Substitutions in a minibinder against a blue light sensor protein

The target is a blue light sensor protein from Sphingobacteriaceae: MYNLIYISTATNLFTEYELMDLLDASRANNLKHNVTGMLLYAEGTFIQVLEGDLEQVNKVLAKIANDRRHKNIIELASGPVEKRNFPDWSMGFASVNADILKEFEGYVNPVDKDFIKTNNTNAAVVMLKSFAENNKLN

The starting design is a 70-residue minibinder: QVTLEIFKKLAERLQKMKDNGQKLSINQIRKLFDINFDLYKAADVSPDEYEELVFYLLKIFELLYKIAQQ

Computed backbone of the complex, before any changes:
């Protein structure tokens, strides 16, 4: 089991419609490869953890690296993990429509204290929580 | 676990970005500052690694500052 987290910059700010479209497409592709994790977006910045088999994570990352909708991709950490920190794949961003959006599969509201259910000190979990805490008011 | 190796590898990646003249947005820089500090607060290192941890924490801040000036 392998875990990788990266941060990147959107080439253009995403509308909420574009974020929902990204959620649907990414969730379908990643679950097909048995890759789980979480993608967060705030102010034109993406941060994502990917968890799964090393070869499958690398395949997903290769598609991400070729996506022209973002740039300046920086791997923040990667390594083996004993078990998944993220059993599913989800996407979080702040929205005035969050109550409606929670009806969609894979949406998480990063304002919720429990949007990440694990309490372990895995570096990817720490970094996602840091990103969410520092960007909730935007 | 947040180990010393995470900081070493992040510093290496940022050094390469600086050396290549890559520009990062101010929002990405600010988020990386916050992440570096929160990683430091969560770091689990032995007492004999602590000086090296502080060195790489400060190295990452310095690299982010220099990249921001590009």
């Amino acid at each position: 089991m392998y875990n990788l987290i990266y941060i990147s910059t959107a080439t253009n700010l995403f509308t909420e419609y574009e974020l929902m479209d990204l959620l649907d497409a990414s969730r379908a592709n990643n679950l097909k490869h048995n890759v789980t994790g979480m993608l967060l977006y705030a102010e034109g910045t993406f941060i994502q953890v990917l968890e799964g088999d090393l070869e499958q994570v690398n395949k997903v990352l290769a598609k991400i690296a070729n996506d022209r909708r973002h740039k300046n991709i920086i791997e923040l950490a990667s390594g083996p993990v004993e078990k998944r920190n993220f059993p599913d794949w989800s996407m979080g961003f702040a929205s005035v429509n969050a109550d409606i959006l929670k009806e969609f599969e894979g949406y998480v509201n990063p304002v919720d204290k429990d949007f990440i259910k694990t309490n372990n000190t895995n570096a990817a979990v720490v970094m996602l929580k840091s990103f969410a805490e520092n960007n909730k008011l935007n | 676990q947040v180990t010393l190796e995470i900081f070493k590898k992040l510093a290496e990646r940022l050094q390469k970005m600086k050396d290549n003249g890559q520009k990062l947005s101010i929002n990405q820089i600010r988020k990386l500052f916050d992440i570096n500090f929160d990683l430091y607060k969560a770091a689990d290192v032995s007492p004999d690694e602590y000086e090296e941890l502080v060195f790489y924490l400060l190295k990452i801040f310095e690299l982010l500052y220099k990249i921001a000036q590009q």

All structures and changes in binding described here are predicted rather than measured.

1. The first design applies L14I+I35L to the starting binder. Leu14, in helix 1, only grazes target Ile74, while Ile35, in helix 2, rests against target Met127. Computed binding goes down sharply, and the model cannot place the binder reliably. Both substitutions preserve size and hydrophobicity, so side-chain shape probably matters at one or both sites.

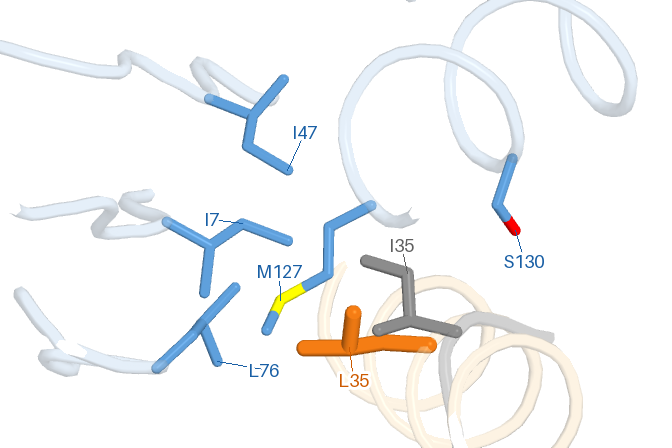
I35L is overlaid on the earlier pose near target Ile7, Leu76 and Met127, with the old side chain gray, the new one orange and target residues blue. The close-ups each come from a single predicted structure, whose polar contacts are dashed; the text follows the consensus of the predictions, so the two can differ.

2. In Q1N+N27A, the binder changes at Gln1, whose backbone hydrogen-bonds to that of target Thr121, and at Asn27 in helix 2, which bonds to the backbone of target Glu43. The design scores about level with the start and is not kept. Neither new residue holds a steady contact, and binder Val2 leaves target Ala123 and Val126. These interactions therefore seem to contribute little.

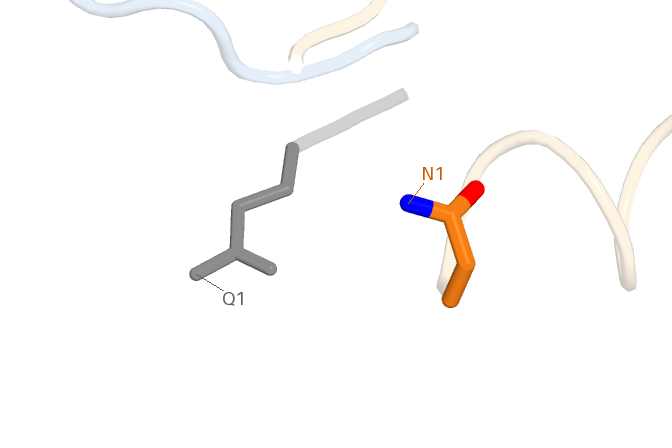
Q1N is shown with the old binder overlaid on the new pose.

3. Next comes K31G+L39G, both in helix 2. Lys31 forms a salt bridge with target Glu43, lies against Thr45, Phe131 and Asn135, and hydrogen-bonds to the last of these. Binder Leu39 touches target Met127. The pair is predicted to destabilize the complex severely, and no dependable pose emerges. Glycine removes the side-chain contacts and favors helices poorly, so both packing and folding may suffer.

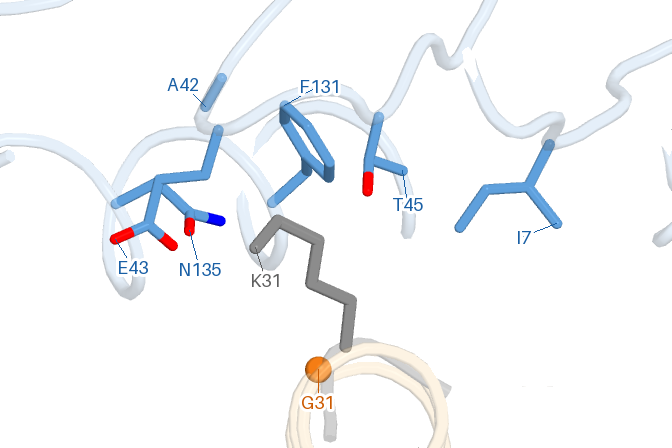
K31G is overlaid on the earlier pose near target Glu43, Thr45, Phe131 and Asn135.

4. Q1N+Q28K alters the N-terminal residue beside target Thr121 together with Gln28 in helix 2, which hydrogen-bonds to target Thr9 and the backbone of Asn72. The design scores far below the start, with no reliable placement. Since Q1N is tolerated in design 2, Q28K is the likelier cause. A glutamine amide both donates and accepts hydrogen bonds, whereas lysine only donates and brings a charge that is costly to bury.

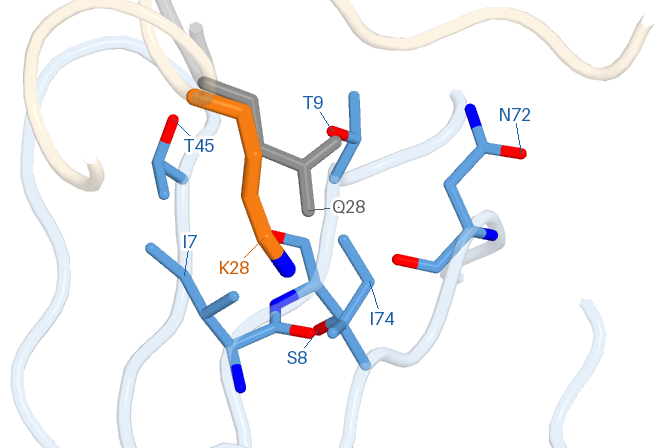
Q28K is overlaid on the earlier pose near target Ile7, Thr9 and Asn72.

5. L24E+L32K replaces Leu24, in the loop between helices 1 and 2, and Leu32, in helix 2. The former leans on target Asn72 and Ile74, the latter on Ile7 in a target strand. The change is expected to hurt greatly, and the binder's position becomes uncertain. Putting charges against nonpolar isoleucines is a plausible cause, although the two effects cannot be separated.

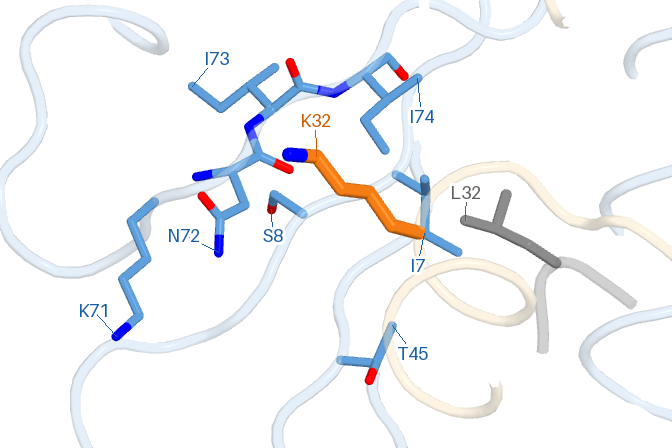
L32K is overlaid on the earlier pose near target Ile7, Asn72 and Ile74.

6. L32I+D34N changes two residues of helix 2: Leu32, against target Ile7, and Asp34, against target Asn134. Computed binding goes up, making this the best design so far, and both substitutions are carried forward. Ile32 stays on target Ile7, while Asn34 only brushes target Ser130 and Asn134. Binder Ile35 now reaches target Leu76, and binder Lys31 trades its contact with target Phe131 for hydrogen bonds to target Thr45 and the Ala42 backbone. Binder Val2 loses its contacts. The branched isoleucine may seat the helix better, or removing the aspartate's charge may help.

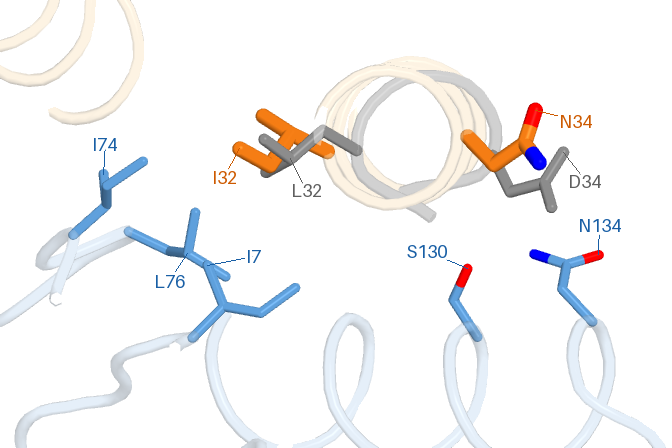
L32I+D34N is shown with target Ile7, Leu76, Ser130 and Asn134.

7. On this new background, L24S+I32L changes the loop leucine that covers target Asn72 and Ile74, and the isoleucine on target Ile7. The design scores far below the best design so far and has no trustworthy pose. The starting binder docks with Leu32, so suspicion falls mainly on Ser24, which is probably too small and polar to cover the same surface.

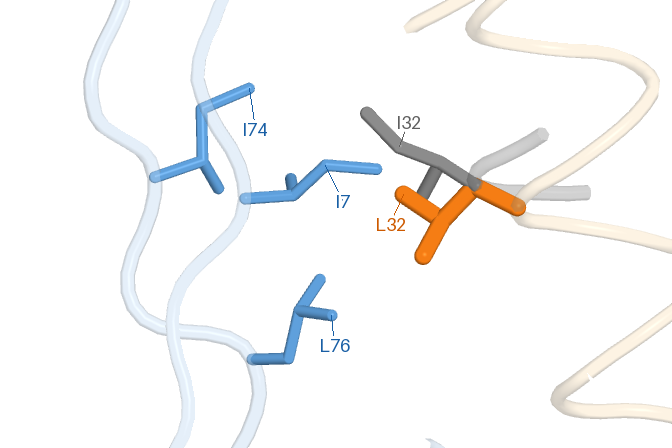
I32L is overlaid on the earlier pose near target Ile7, Ile74 and Leu76.

8. R13D+I35Q involves helices 1 and 2. Arg13 lies along target Glu75, forming a salt bridge with its side chain and a hydrogen bond to its backbone. Ile35 sits among target Leu76, Met127 and Phe131. The substitutions are predicted to destabilize the complex strongly, leaving its geometry unresolved. Aspartate could repel the target glutamate, and glutamine would put a polar amide on a hydrophobic patch. Either might suffice.

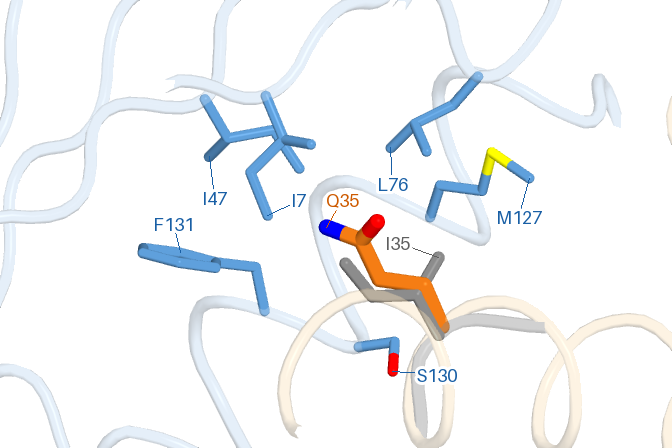
I35Q is overlaid on the earlier pose near target Leu76, Met127 and Phe131.

9. I32E+D38H replaces Ile32, which contacts target Ile7, and Asp38, further along helix 2, which hydrogen-bonds to Ser130 and Asn134 on a target helix. Computed binding goes down steeply, and no convincing pose is found. Glutamate probably pays a price for shedding water beside a nonpolar residue, while a histidine ring may be unable to reproduce the carboxylate's hydrogen bonds.

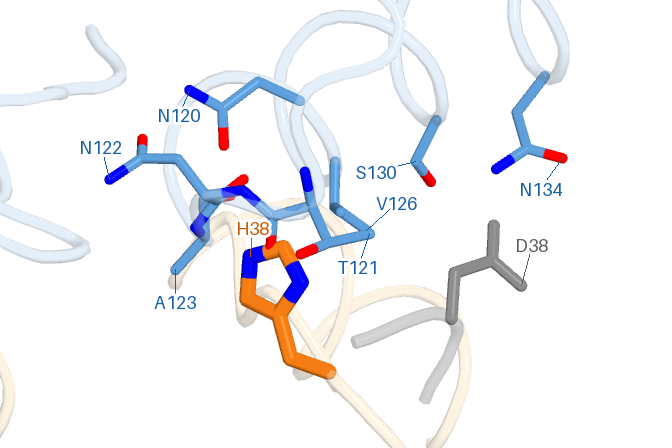
D38H is overlaid on the earlier pose near target Val126, Ser130 and Asn134.

10. R13T+I35Y returns to the arginine paired with target Glu75 and the isoleucine facing target Leu76, Met127 and Phe131. It is expected to hurt badly, and the model settles on no clear arrangement. Threonine cannot form the salt bridge, and tyrosine may be too bulky for the space between the target's strand and helix.

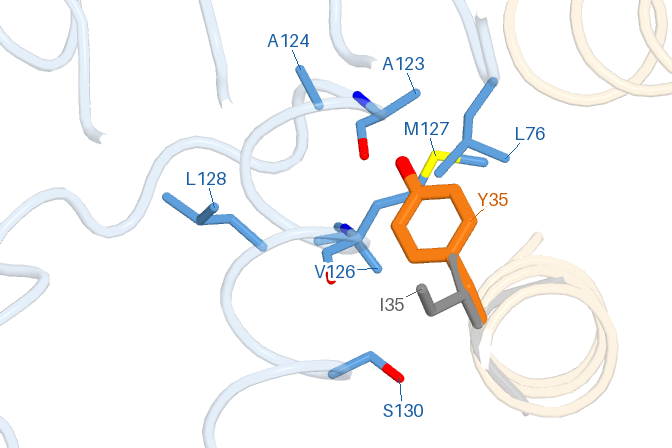
I35Y is overlaid on the earlier pose near target Leu76, Val126 and Met127.

11. K23R+L24I changes neighbors in the binder's loop. Lys23 hydrogen-bonds through its backbone to target Asn72, and Leu24 rests on target Asn72 and Ile74. Computed binding is essentially unchanged, so the pair is not kept. Arg23 and Ile24 make the same contacts as their predecessors. A backbone bond need not depend on the side chain, and position 24 apparently accepts another aliphatic residue of equal size.

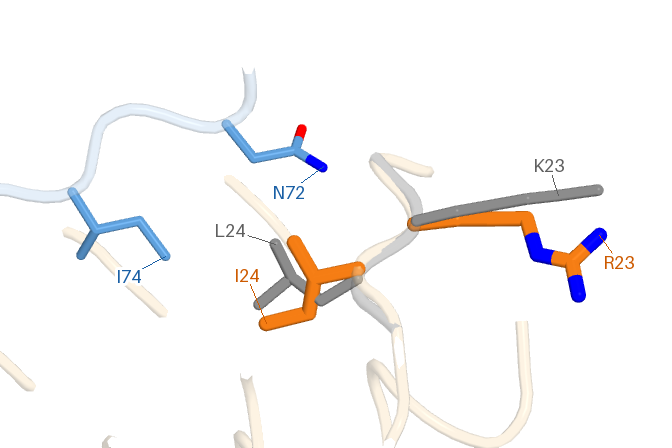
K23R+L24I is shown with target Asn72 and Ile74.

12. R13N+L24Q puts amides in place of the arginine on target Glu75 and the leucine on target Asn72 and Ile74. The design scores below the best design so far. Gln24 still lies against both partners, but Asn13 hardly reaches Glu75, and binder Lys23 loses its backbone bond to Asn72. The missing salt bridge is a likely contributor, and a more polar residue at 24 may also seat the loop less well.

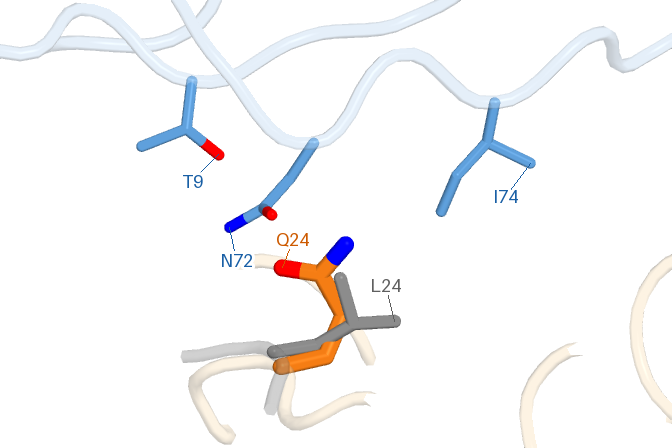
L24Q is shown with target Thr9, Asn72 and Ile74.

13. L24M+I35R again changes the leucine on target Asn72 and Ile74, now with the isoleucine on target Leu76, Met127 and Phe131. It is predicted to destabilize the complex greatly, and the binder cannot be docked with confidence. Methionine is a fairly conservative replacement at a site where isoleucine and glutamine both retain contact. The stronger suspect is Arg35, a long, charged side chain directed at a nonpolar surface.

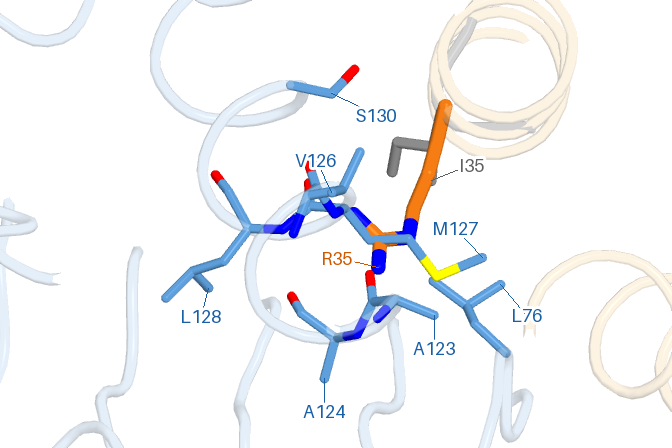
I35R is overlaid on the earlier pose near target Leu76, Val126 and Met127.

14. M17I+S25A replaces Met17 in helix 1, which touches target Ile74, and loop residue Ser25, which has no lasting target contact. The pair is predicted to stabilize the complex, and it is carried forward in the new best design so far. Ile17 remains on target Ile74, and Ala25 just reaches target Thr9. New hydrogen bonds join binder Gln22 to target Asn72 and binder Gln28 to the backbone of target Ile7. Binder Lys31 regains target Phe131 while giving up its bonds to target Ala42 and Thr45. The less flexible isoleucine, the alanine or both may settle the loop region against the target.

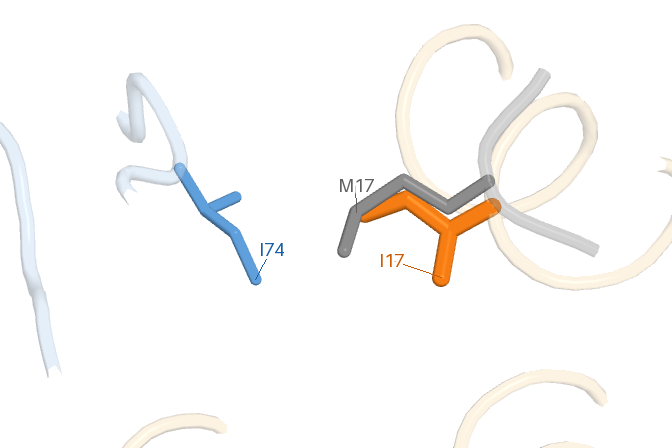
M17I is shown with target Ile74.

15. L10K+K31Y changes Leu10 in helix 1, which rests on target Leu76, and Lys31, which pairs with target Glu43, lies against Thr45 and Phe131, and bonds to Asn135. Computed binding goes far down. Lys10 still touches Leu76, and Tyr31 contacts target Thr45, Phe131 and Asn134 without the lysine's polar interactions. Binder Lys23, Gln28 and Asp38 lose hydrogen bonds to target Asn72, Ile7 and Asn134, respectively. Such scattered losses suggest that the new charge or the bulky ring shifts the binder.

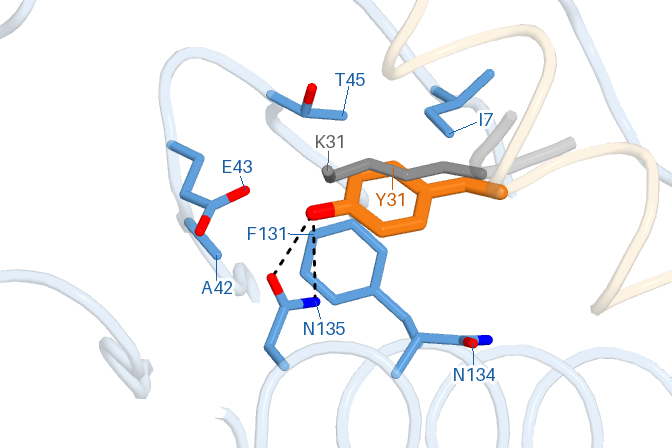
K31Y is shown with target Glu43, Thr45, Phe131 and Asn134.

16. V2F+K23Y places aromatic rings at Val2, which contacts target Ala123, and Lys23, whose backbone bonds to target Asn72. The design scores far below the best design so far. Tyr23 keeps the backbone bond, but Phe2 finds no stable partner. Binder Gln28 loses its bonds to the target backbone at Ile7 and Asn72, and binder Asp38 loses its bond to target Asn134. These losses may underlie the result, but the contacts do not explain how either substitution causes them.

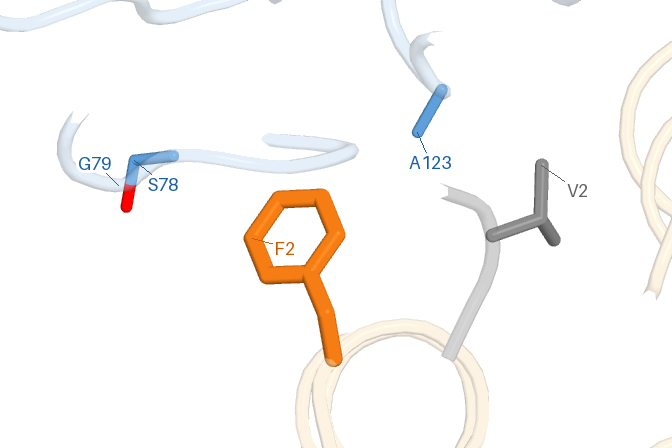
V2F is shown near target Ser78, Gly79 and Ala123, with the old binder overlaid on the new pose.

17. Q1F+K31L replaces Gln1, with its backbone bond to target Thr121, and Lys31, which engages target Glu43, Thr45, Phe131 and Asn135. It is expected neither to help nor to hurt appreciably, and is not kept. Phe1 spreads over target Asn3, Ala77, Ser78, Gly79, Asn122 and Ala123, while Leu31 meets target Ile7, Thr45, Phe131 and Asn135. Binder Asn27 and Asn34 gain hydrogen bonds to target Thr45 and Asn134, respectively, and binder Ile35 reaches target Ser130. The salt bridge at 31 thus appears replaceable, perhaps because the new contacts compensate.

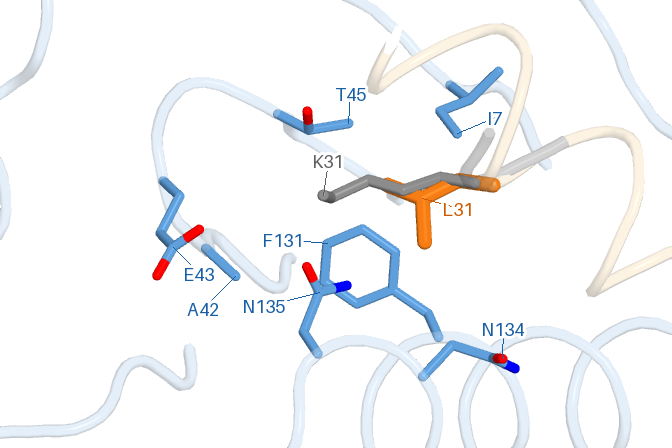
K31L is shown with target Ile7, Glu43, Thr45, Phe131 and Asn135.

18. L10D+Q28L changes the leucine on target Leu76 and the glutamine that lies against target Ser8 while bonding to Thr9 and the backbones of Ile7 and Asn72. Computed binding goes down heavily, with no credible pose. Both substitutions plausibly mismatch their surroundings: aspartate brings charge to a hydrophobic contact, and leucine offers no side-chain hydrogen bonds to a polar site.

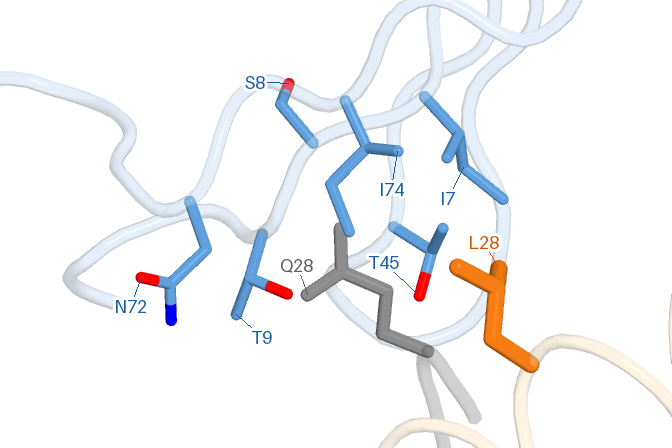
Q28L is overlaid on the earlier pose near target Ile7, Ser8, Thr9 and Asn72.

The best design overall is design 14, which carries M17I+S25A+L32I+D34N, scores far above the start and has a confidently predicted interface. Its sequence is: QVTLEIFKKLAERLQKIKDNGQKLAINQIRKIFNINFDLYKAADVSPDEYEELVFYLLKIFELLYKIAQQ

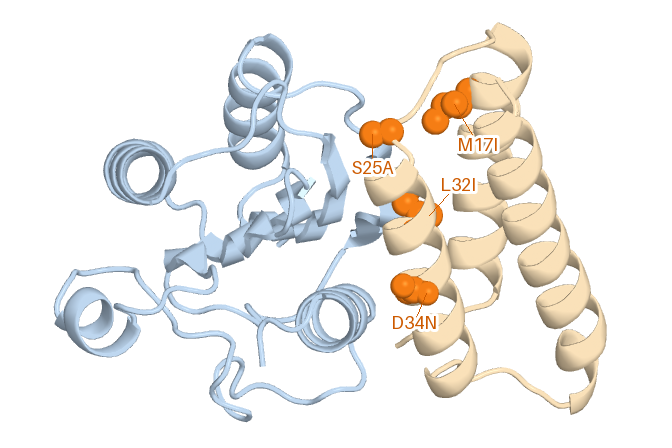
The final complex shows the target in pale blue and the binder in pale orange, with side chains that differ from the start as orange spheres.

Against this target, the predictions favor a core of medium-sized aliphatic side chains. Binder Ile32 meets target Ile7 and Leu76, Ile35 meets Met127 and Phe131, and Leu39 lies along Ala123, Val126 and Met127. Binder Leu10 covers target Leu76, while Ile17 and a leucine or isoleucine at 24 cover target Ile74. The predicted gains come in pairs, Ile32 with Asn34 and Ile17 with Ala25, so no single substitution can take the credit.

Around that core, the predictions favor specific polar partners: glutamine at 28 for target Thr9 and the nearby backbone, arginine at 13 for target Glu75, and aspartate at 38 for target Ser130 and Asn134. Binder position 31 suits lysine, or leucine when accompanied by Phe1, and positions 1 and 27 appear permissive.

As far as paired substitutions can show, the things to avoid are charged or polar residues at the hydrophobic sites, glycine in helix 2, and aromatic residues at 2, 23 or 31. Gln28 and Ile35 are best left in place, since every design that replaces either, even with leucine at 35, has far lower computed binding.